# Changes to a nanobody against a bacterial Pleckstrin homology domain-containing protein

The target was a bacterial Pleckstrin homology domain-containing protein from Planococcaceae.

Target sequence: MAHKIAYYQVERQIDFHFVQKREESTEYLHATPEGISCKRRRYSWEQLHDISYKPFSSGEGLLYLHTFQGMFSYRVKDNPQHFVNYVKEQVERN

Starting nanobody, numbered sequentially along the chain: EVQLVESGGGLVQPGRSLTLSCAASGFGVLITDATWYRQAPGKQRELVAFITFSQIKYADSVKGRFTISRDNAKNSIYLQMNSLRPEDTALYYCAAEIQLATPLGELKDYWGQGTQVTVSS

Modelled complex:
């Protein structure tokens, strides 16, 4: 699906004893009419100037969003090539 | 450079309210979690409130009176303190894990310098 890609996120949590631990969960990047959004950040199409993907040997990899505010990386579970292609088309039209 | 900047402390009468703020400076950074701590003279530091993207937790002593919240667009964390009591008097600290806008997406811990809250007649 070209409009959505899953990524891993690690988050600190506190248990009932107030002891910190890290938990991994699955979150999603969505390509919307306004840009790319996830639970944590929103990127307008005007802010984005490129997207790139660097695979690991494991089949996972890093997806990079290149913005005027900096580079933001997301550890993706699956090859995001369809998502990358769609986003590049949107960035080129702006 | 990345800094946490606290504000909102002061002297208030019992039963009144205060809002503490904790804002991250720095281009492209994101607070991933934050904690308000407090420490009164002669006492151990205690966790008051904790917030992530999926969890909020409070110390029992403040439940129902204090509310932690976040505004990600402003990279800010707030602590709304209602129905303040003399025992809430303390130096309040903000601590946060902040993700940097770098290729590795580094996570680093930051502390504010603390803001004094005094609840007194």
């Amino acid at each position: 699906m070209a409009h959505k890609i899953a990524y891993y996120q690690v988050e600190r949590q506190i248990d009932f004893h107030f002891v910190q631990k890290r938990e991994e969960s699955t979150e999603y990047l969505h390509a919307t009419p306004e840009g790319i959004s996830c639970k944590r950040r929103r990127y307008s199409w005007e802010q984005l100037h490129d997207i790139s993907y660097k695979p690991f040997s494991s089949g996972e990899g890093l997806l990079y969003l290149h913005t005027f505010q900096g580079m933001f990386s997301y550890r993706v579970k699956d090859n995001p090539q369809h998502f990358v292609n769609y986003v590049k088309e949107q960035v080129e039209r702006n | 450079e990345v800094q946490l900047v606290e504000s909102g402390g002061g002297l208030v009468q019992p039963g009144r309210s205060l809002t503490l703020s904790c804002a991250a400076s720095g281009f492209g950074v994101l607070i991933t979690d934050a904690t308000w701590y407090r420490q009164a003279p002669g006492k151990q530091r205690e966790l008051v409130a904790f917030i992530t993207f999926s969890q909020i937790k409070y110390a029992d002593s403040v439940k129902g009176r204090f509310t932690i919240s976040r505004d990600n667009a402003k990279n800010s964390i707030y602590l709304q303190m209602n129905s303040l009591r003399p025992e809430d008097t303390a130096l309040y600290y903000c601590a946060a894990e902040i993700q940097l806008a770098t290729p590795l997406g580094e996570l680093k811990d930051y502390w504010g310098q603390g803001t004094q809250v005094t609840v007194s007649s």

All structures and binding effects described here were predicted by computation, and none was measured in a laboratory.

1. The first variant modeled was E97D, in the binder's CDR3, and it appeared to enhance binding. Glu97 had lain against the target's Arg12 and formed salt bridges with Arg12 and Arg22. Aspartate, one methylene shorter, kept the bridges. Meanwhile the binder's Asp33 gained a hydrogen bond to the Arg12 backbone, and its Thr35 and Phe50 engaged the target's Gln20. The shorter acid may have let these neighbors settle closer. E97D was carried forward.

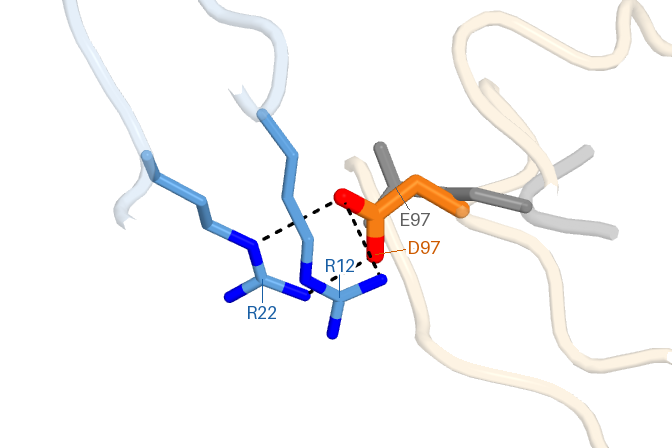
E97D beside the target's Arg12 and Arg22, with the old side chain in gray, the new one in orange and target residues in blue. The close-ups each come from a single predicted structure, whose polar contacts are dashed; some don't hold up in repeat predictions, and the text doesn't count them.

2. With A101N in CDR3, predicted binding came out about equal to that of the best design so far. Alanine had only grazed the target's Met71 and Phe72, and asparagine did the same. An amide can both donate and accept hydrogen bonds, but here it apparently found no partner. The change was not kept.

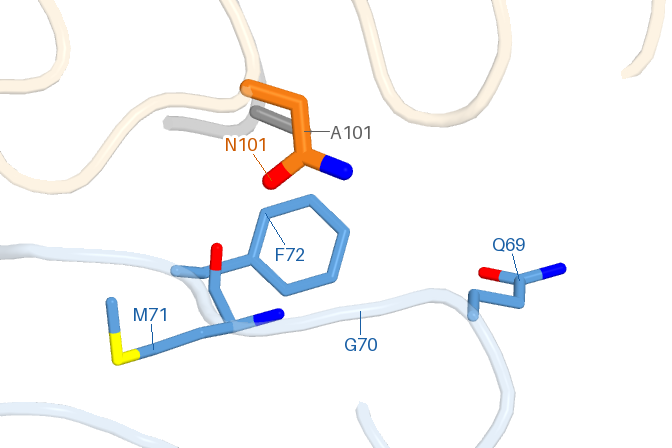
A101N near the target's Gln69, Gly70, Met71 and Phe72.

3. T32D and D33S in CDR1, with Q99E in CDR3, left the nanobody a weaker binder in the prediction. Asp32 made a salt bridge with the target's Arg40, which threonine had only brushed. However, Ser33 lost aspartate's salt bridge and hydrogen bond with the target's Arg12, and Glu99 lost glutamine's hydrogen bond to the target's Gln9. The binder's Asp109 also let go of Arg12. The losses around that arginine plausibly outweighed the new bridge, although no single change could be blamed. All three were dropped.

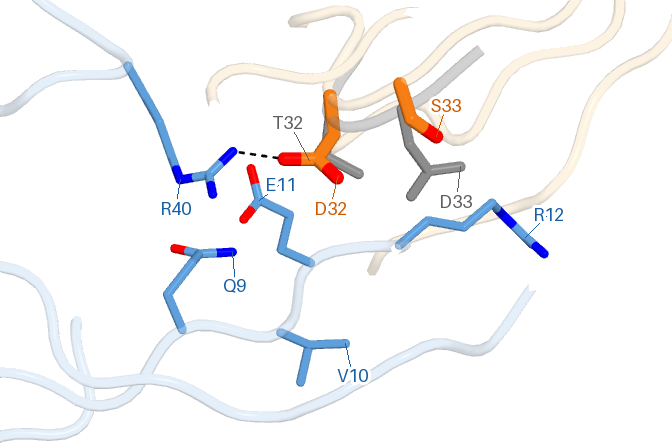
T32D and D33S with the target's Gln9, Val10, Glu11, Arg12 and Arg40.

4. The T102Y variant, altered in CDR3, was expected to bind more tightly than the best design so far. Threonine had scarcely reached the target's Met71 and Ser73, whereas tyrosine rested against Tyr64 and Met71. A broad ring suits such aromatic and sulfur-containing neighbors, which probably contributed to the gain. The binder's Ala101 also gained a backbone-to-backbone hydrogen bond with the target's Ser73, and its Phe27 made further contacts, though its Pro103 and Gly105 lost some. T102Y was carried forward.

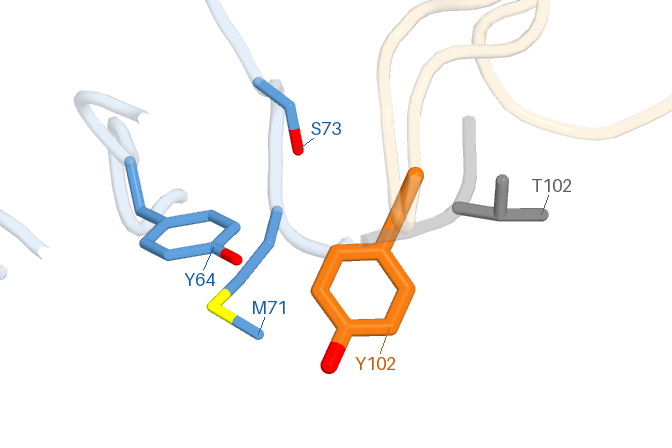
T102Y with the target's Tyr64, Met71 and Ser73.

5. D97E in the binder's CDR3 sent predicted binding down against the best design so far. The restored glutamate still bridged to the target's Arg12 and Arg22, but the binder's Asp33 lost its hydrogen bond to the Arg12 backbone, and new CDR2 contacts did not appear to compensate. This mirrored the first variant and suggested that length mattered here even when charge was unchanged. Asp97 stayed.

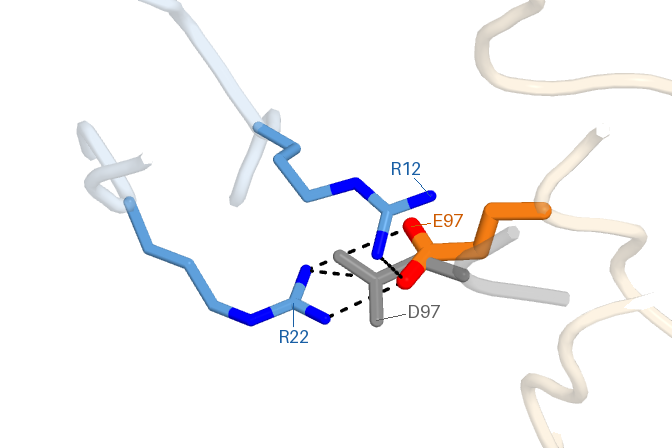
D97E with the target's Arg12 and Arg22.

6. The binder was altered by L30D in CDR1, and its modeled grip on the target loosened. Leucine had lain against the target's Arg40 and Arg41, while aspartate formed a salt bridge with Arg41 alone. Backbone hydrogen bonds rearranged along CDR1, and the binder's Ala101 lost its backbone pairing with the target's Ser73. Arginine offers a hydrocarbon stem as well as a charge, and the new bridge may not have repaid the lost packing and pairing. The variant was set aside.

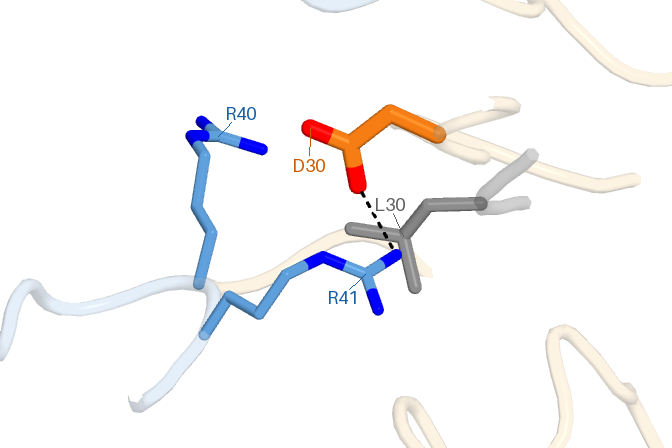
L30D with the target's Arg40 and Arg41.

7. The next change modeled was D109Y in CDR3, and it appeared to leave binding about the same. Aspartate's salt bridge with the target's Arg12 gave way to a tyrosine lying against that residue, and the binder's Asp97 also packed there. Aromatic rings can interact favorably with arginine, so one kind of contact may have substituted for another. Asp109 was retained.

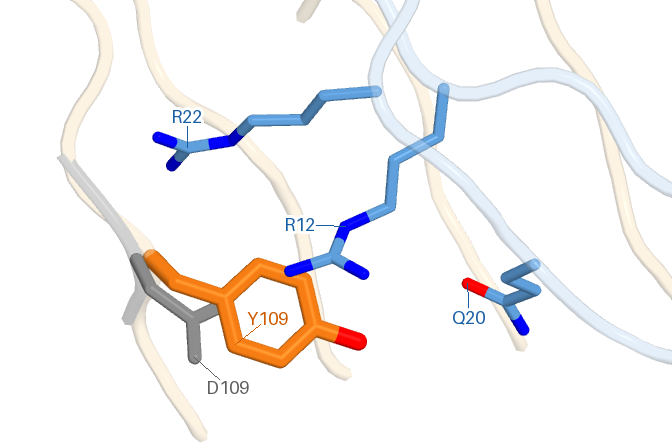
D109Y with the target's Arg12, Gln20 and Arg22.

8. With T35S in CDR1, computed binding came out far weaker than for the best design so far. Threonine had hydrogen-bonded to the target's Gln20, but serine made only marginal contact despite keeping a hydroxyl. Contacts elsewhere with the target's Tyr64, Phe72 and Ser73 also lapsed. Threonine's extra methyl group restricts its orientation and may have held the hydroxyl toward Gln20. Thr35 stayed.

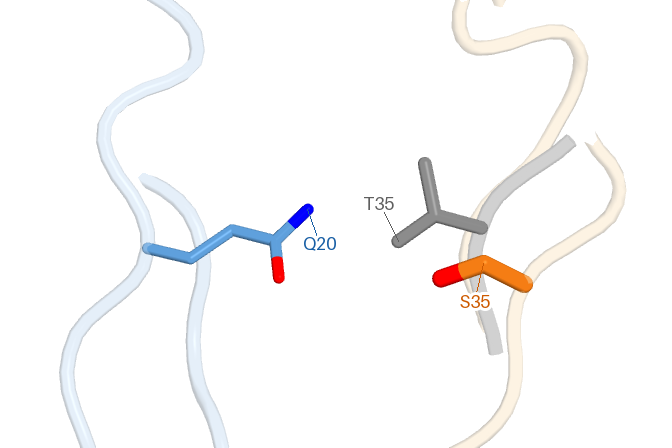
T35S with the target's Gln20.

9. L30D in CDR1, T52S in CDR2 and A101N in CDR3 together made the nanobody a stronger predicted binder. In place of leucine's packing, Asp30 now bridged to both Arg40 and Arg41 of the target and lay against its Phe72. Asn101 kept alanine's contact with Phe72 and added side-chain hydrogen bonds to the target's Arg40 and Ser73. Ser52 held the target's Glu11 much as threonine had. L30D alone had been unfavorable, and A101N neutral in an earlier design, so the two may have cooperated around Arg40. T52S was never tried alone, however, and the credit could not be divided. All three were carried forward.

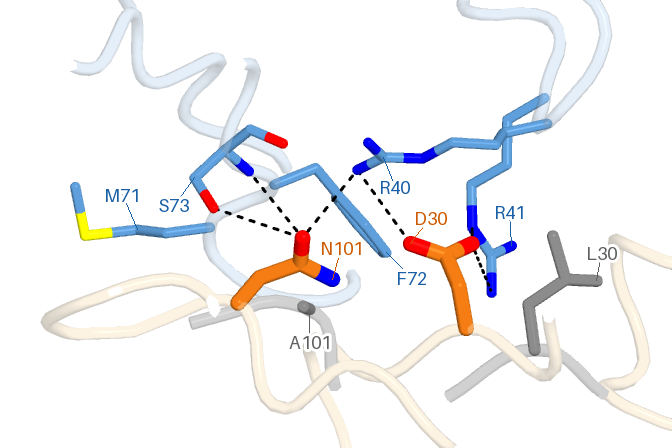
A101N and L30D with the target's Arg40, Arg41, Met71, Phe72 and Ser73.

10. The F50L variant, changed in CDR2, was expected to bind far more weakly than the best design so far. Phenylalanine had spread across the target's Arg12, Gln13, Ile14 and Gln20, whereas leucine reached only Ile14. The binder's Thr35 lost its bond to Gln20, and its Lys57 came away from the target's Phe16 and Phe18. Leucine is also hydrophobic, but it seemingly could not cover these strands as a flat ring did. Phe50 was kept.

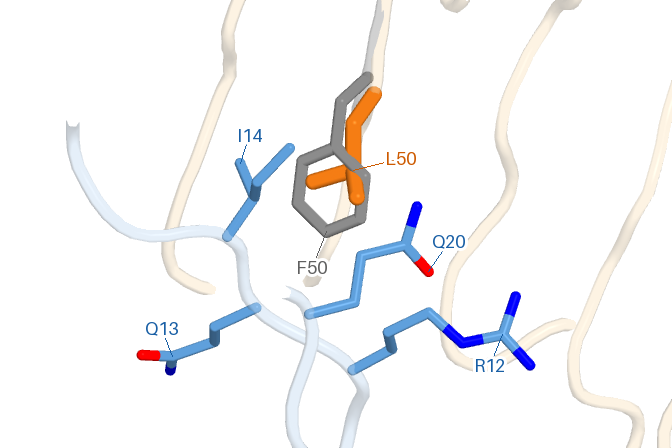
F50L with the target's Arg12, Gln13, Ile14 and Gln20.

11. G28N in CDR1, with D97E and N101V in CDR3, took predicted binding sharply down from the best design so far. Gly28 had paired its backbone with that of the target's Gln69, while asparagine merely skimmed the area. Val101 kept backbone bonds to the target's Ser73 but had no amide to reach Arg40. Glu97 retained its salt bridges, though the binder's Thr35 lost its bond to the target's Gln20. Only D97E had been shown unfavorable alone, and each change's share remained uncertain. None was kept.

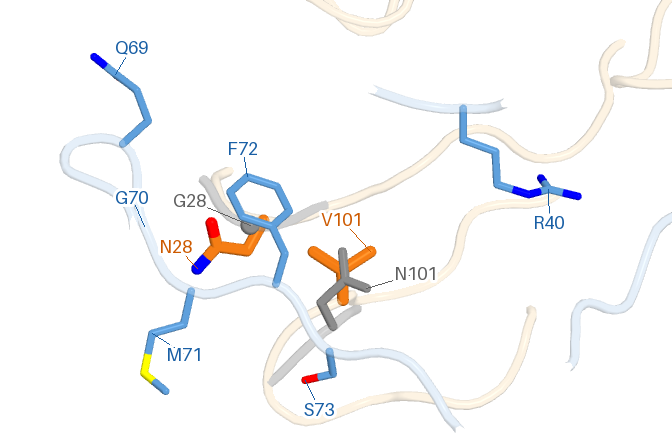
N101V and G28N with the target's Arg40 and Gln69 through Ser73.

12. The binder received G28E and D33S in CDR1 and L104Y in CDR3, and its computed grip loosened greatly. Glu28 exchanged glycine's backbone bond to the target's Gln69 for contacts with Gly70 and Met71. Tyr104 leaned on the target's Leu62, which leucine had hardly reached. Ser33 again surrendered the salt bridge and hydrogen bond with the target's Arg12. That loss was a plausible cause, as was removing the flexible glycine, but neither was isolated. The variant was discarded.

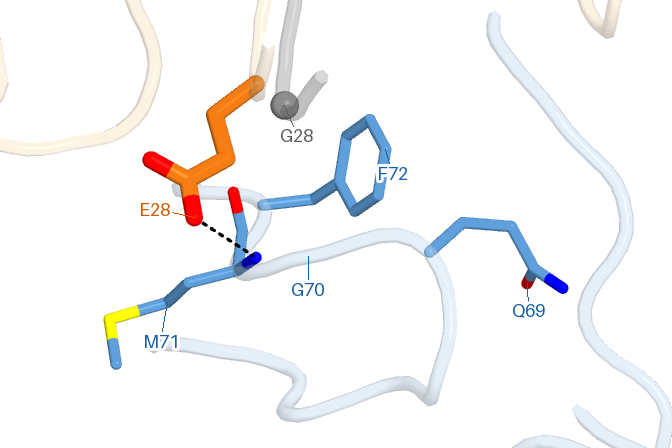
G28E with the target's Gln69, Gly70, Met71 and Phe72.

13. Modeled on its own, L104Y in CDR3 appeared to leave binding essentially unaffected. Here tyrosine, like leucine, made only glancing contact with the target's Leu62. This suggested that the position was peripheral and that the previous variant's decline had more to do with its CDR1 changes. Leu104 remained.

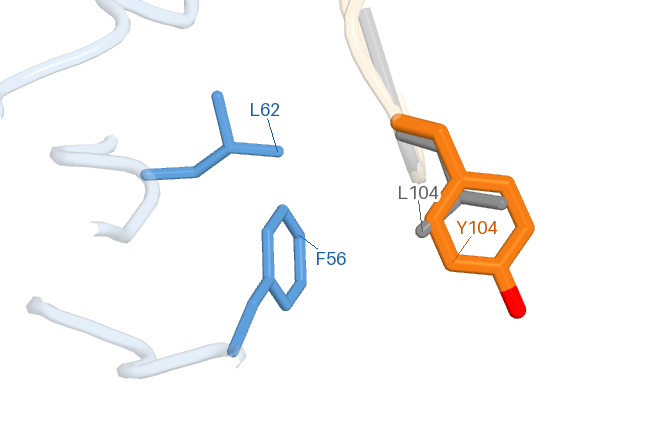
L104Y with the target's Phe56 and Leu62.

14. With Q99D in CDR3, predicted binding came out roughly level with the best design so far. Glutamine had hydrogen-bonded to the target's Gln9 and to the backbone of its Ser73. The shorter, charged aspartate instead formed a salt bridge with the target's Arg40. The exchange seemed an even one, and Gln99 was retained.

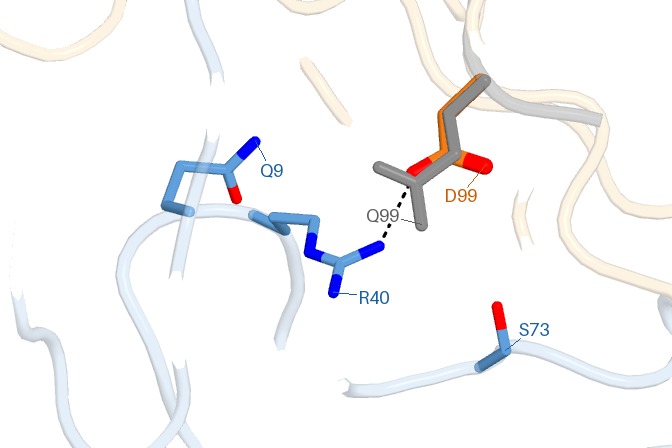
Q99D with the target's Gln9, Arg40 and Ser73.

15. V29G in CDR1 left the nanobody a much weaker binder in the model. Valine had used its backbone to hydrogen-bond to the target's Arg41, while glycine made no lasting contact. The binder's neighboring Gly28 lost its pairing with the target's Gln69, and its Ser52 lost a bond to the target's Glu11. Glycine has the same backbone bonding groups, so valine's branched side chain probably served to hold the loop in shape. Val29 stayed.

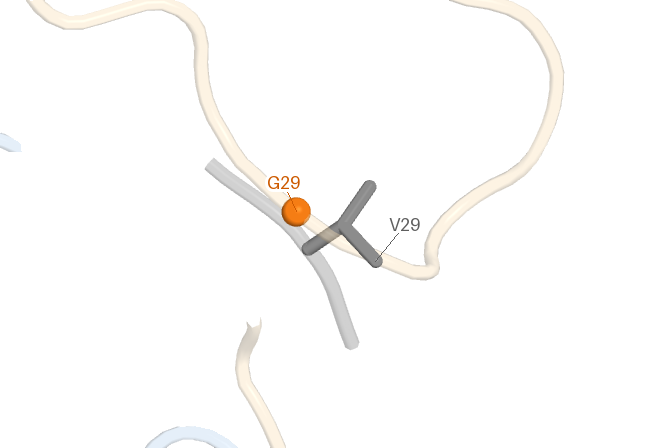
V29G, with no target residue near enough to be drawn.

16. The D30Y variant, in CDR1, was expected to bind far less tightly than the best design so far. Tyrosine rested against the target's Arg41 but gave up aspartate's salt bridges to Arg40 and Arg41 and its contact with Phe72. The binder's Val29 also lost its backbone bond to Arg41. The same substitution had been tolerated at binder position 109, but these adjacent arginines seemed better served by a compact acid than by a bulky ring. Asp30 was kept.

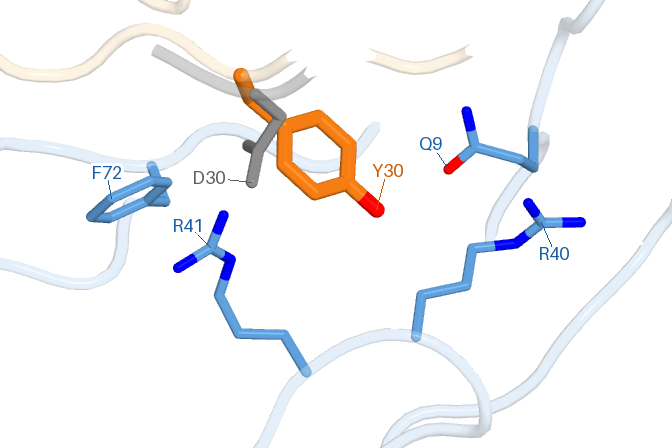
D30Y with the target's Gln9, Arg40, Arg41 and Phe72.

17. Y102H in CDR3 brought computed binding down relative to the best design so far. Histidine lay against the target's Met71 as tyrosine had, while the binder's Gln99 lost its hydrogen bond to the backbone of the target's Ser73. The contacts at position 102 did not explain the decline, though a smaller, more polar ring may be a poorer partner for methionine. Tyr102 stayed.

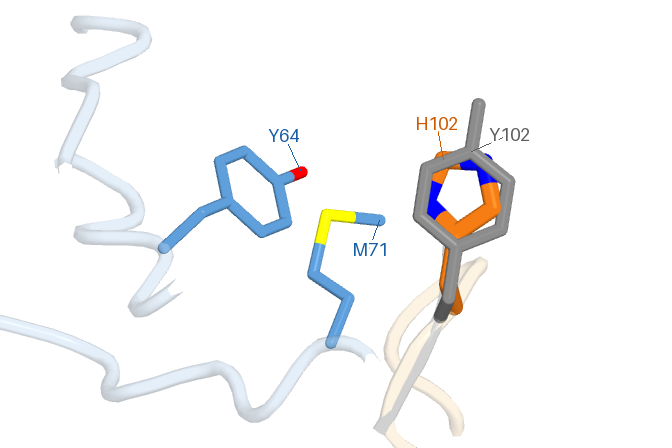
Y102H with the target's Tyr64 and Met71.

18. The binder was altered by Y102F in CDR3, and its predicted grip stayed about as it was. Phenylalanine preserved the contact with the target's Met71, so tyrosine's hydroxyl appeared dispensable. Taken with the threonine and histidine results, this pointed to a preference for a six-membered aromatic ring. Tyr102 was retained.

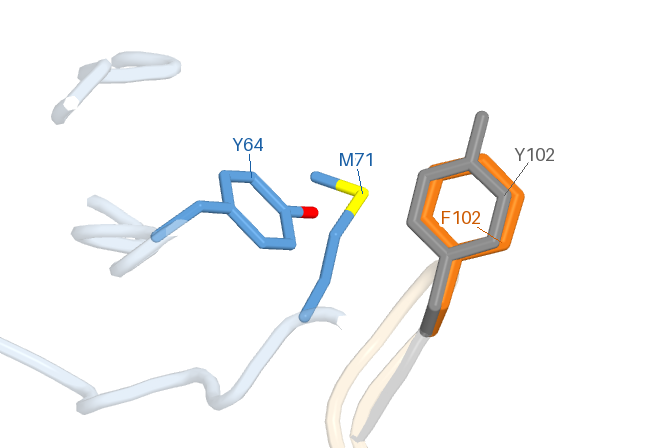
Y102F with the target's Tyr64 and Met71.

The best design overall was variant 9, which carried L30D, T52S, E97D, A101N and T102Y. It was predicted to bind far better than the starting nanobody, and its interface was modeled with confidence.

Final sequence: EVQLVESGGGLVQPGRSLTLSCAASGFGVDITDATWYRQAPGKQRELVAFISFSQIKYADSVKGRFTISRDNAKNSIYLQMNSLRPEDTALYYCAADIQLNYPLGELKDYWGQGTQVTVSS

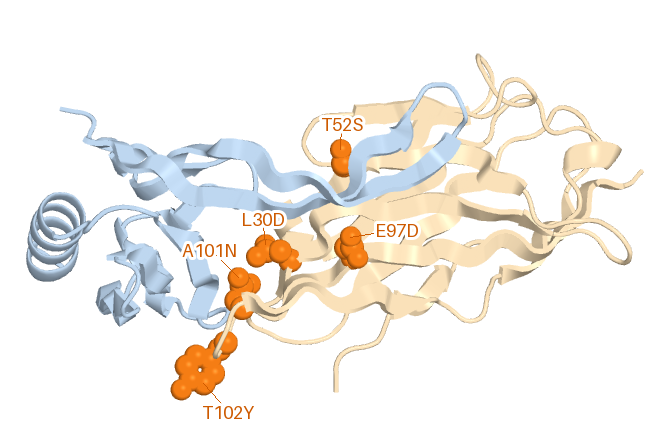
The final complex, with the target in pale blue, the binder in pale orange and the side chains that differ from the start as orange spheres.

The predictions favored short acids facing the target's arginines. The binder's Asp33, Asp97 and Asp109 gathered around the target's Arg12, with Asp97 also reaching Arg22, although position 109 accepted tyrosine. The binder's Asp30 suited the target's Arg40 and Arg41, but it improved on leucine only in the company of Ser52 and Asn101.

They also favored aromatic rings at binder positions 50 and 102: phenylalanine over the target's Arg12 to Ile14 and Gln20, and tyrosine or phenylalanine against its Met71. The binder's Thr35 supplied a hydrogen bond to Gln20, its Ser52 and Ser54 offered hydroxyls to the target's Glu11, and its Gly28 and Val29 presented their backbone to the target's Gln69 and Arg41. Binder positions 99 and 104 tolerated the single changes tried.

The predictions argued against lengthening the binder's Asp97, trimming Val29, Thr35 or Phe50, and placing tyrosine at position 30 or histidine at 102. Replacing Gly28 or Asp33 also looked unfavorable, though that evidence came only from combined changes.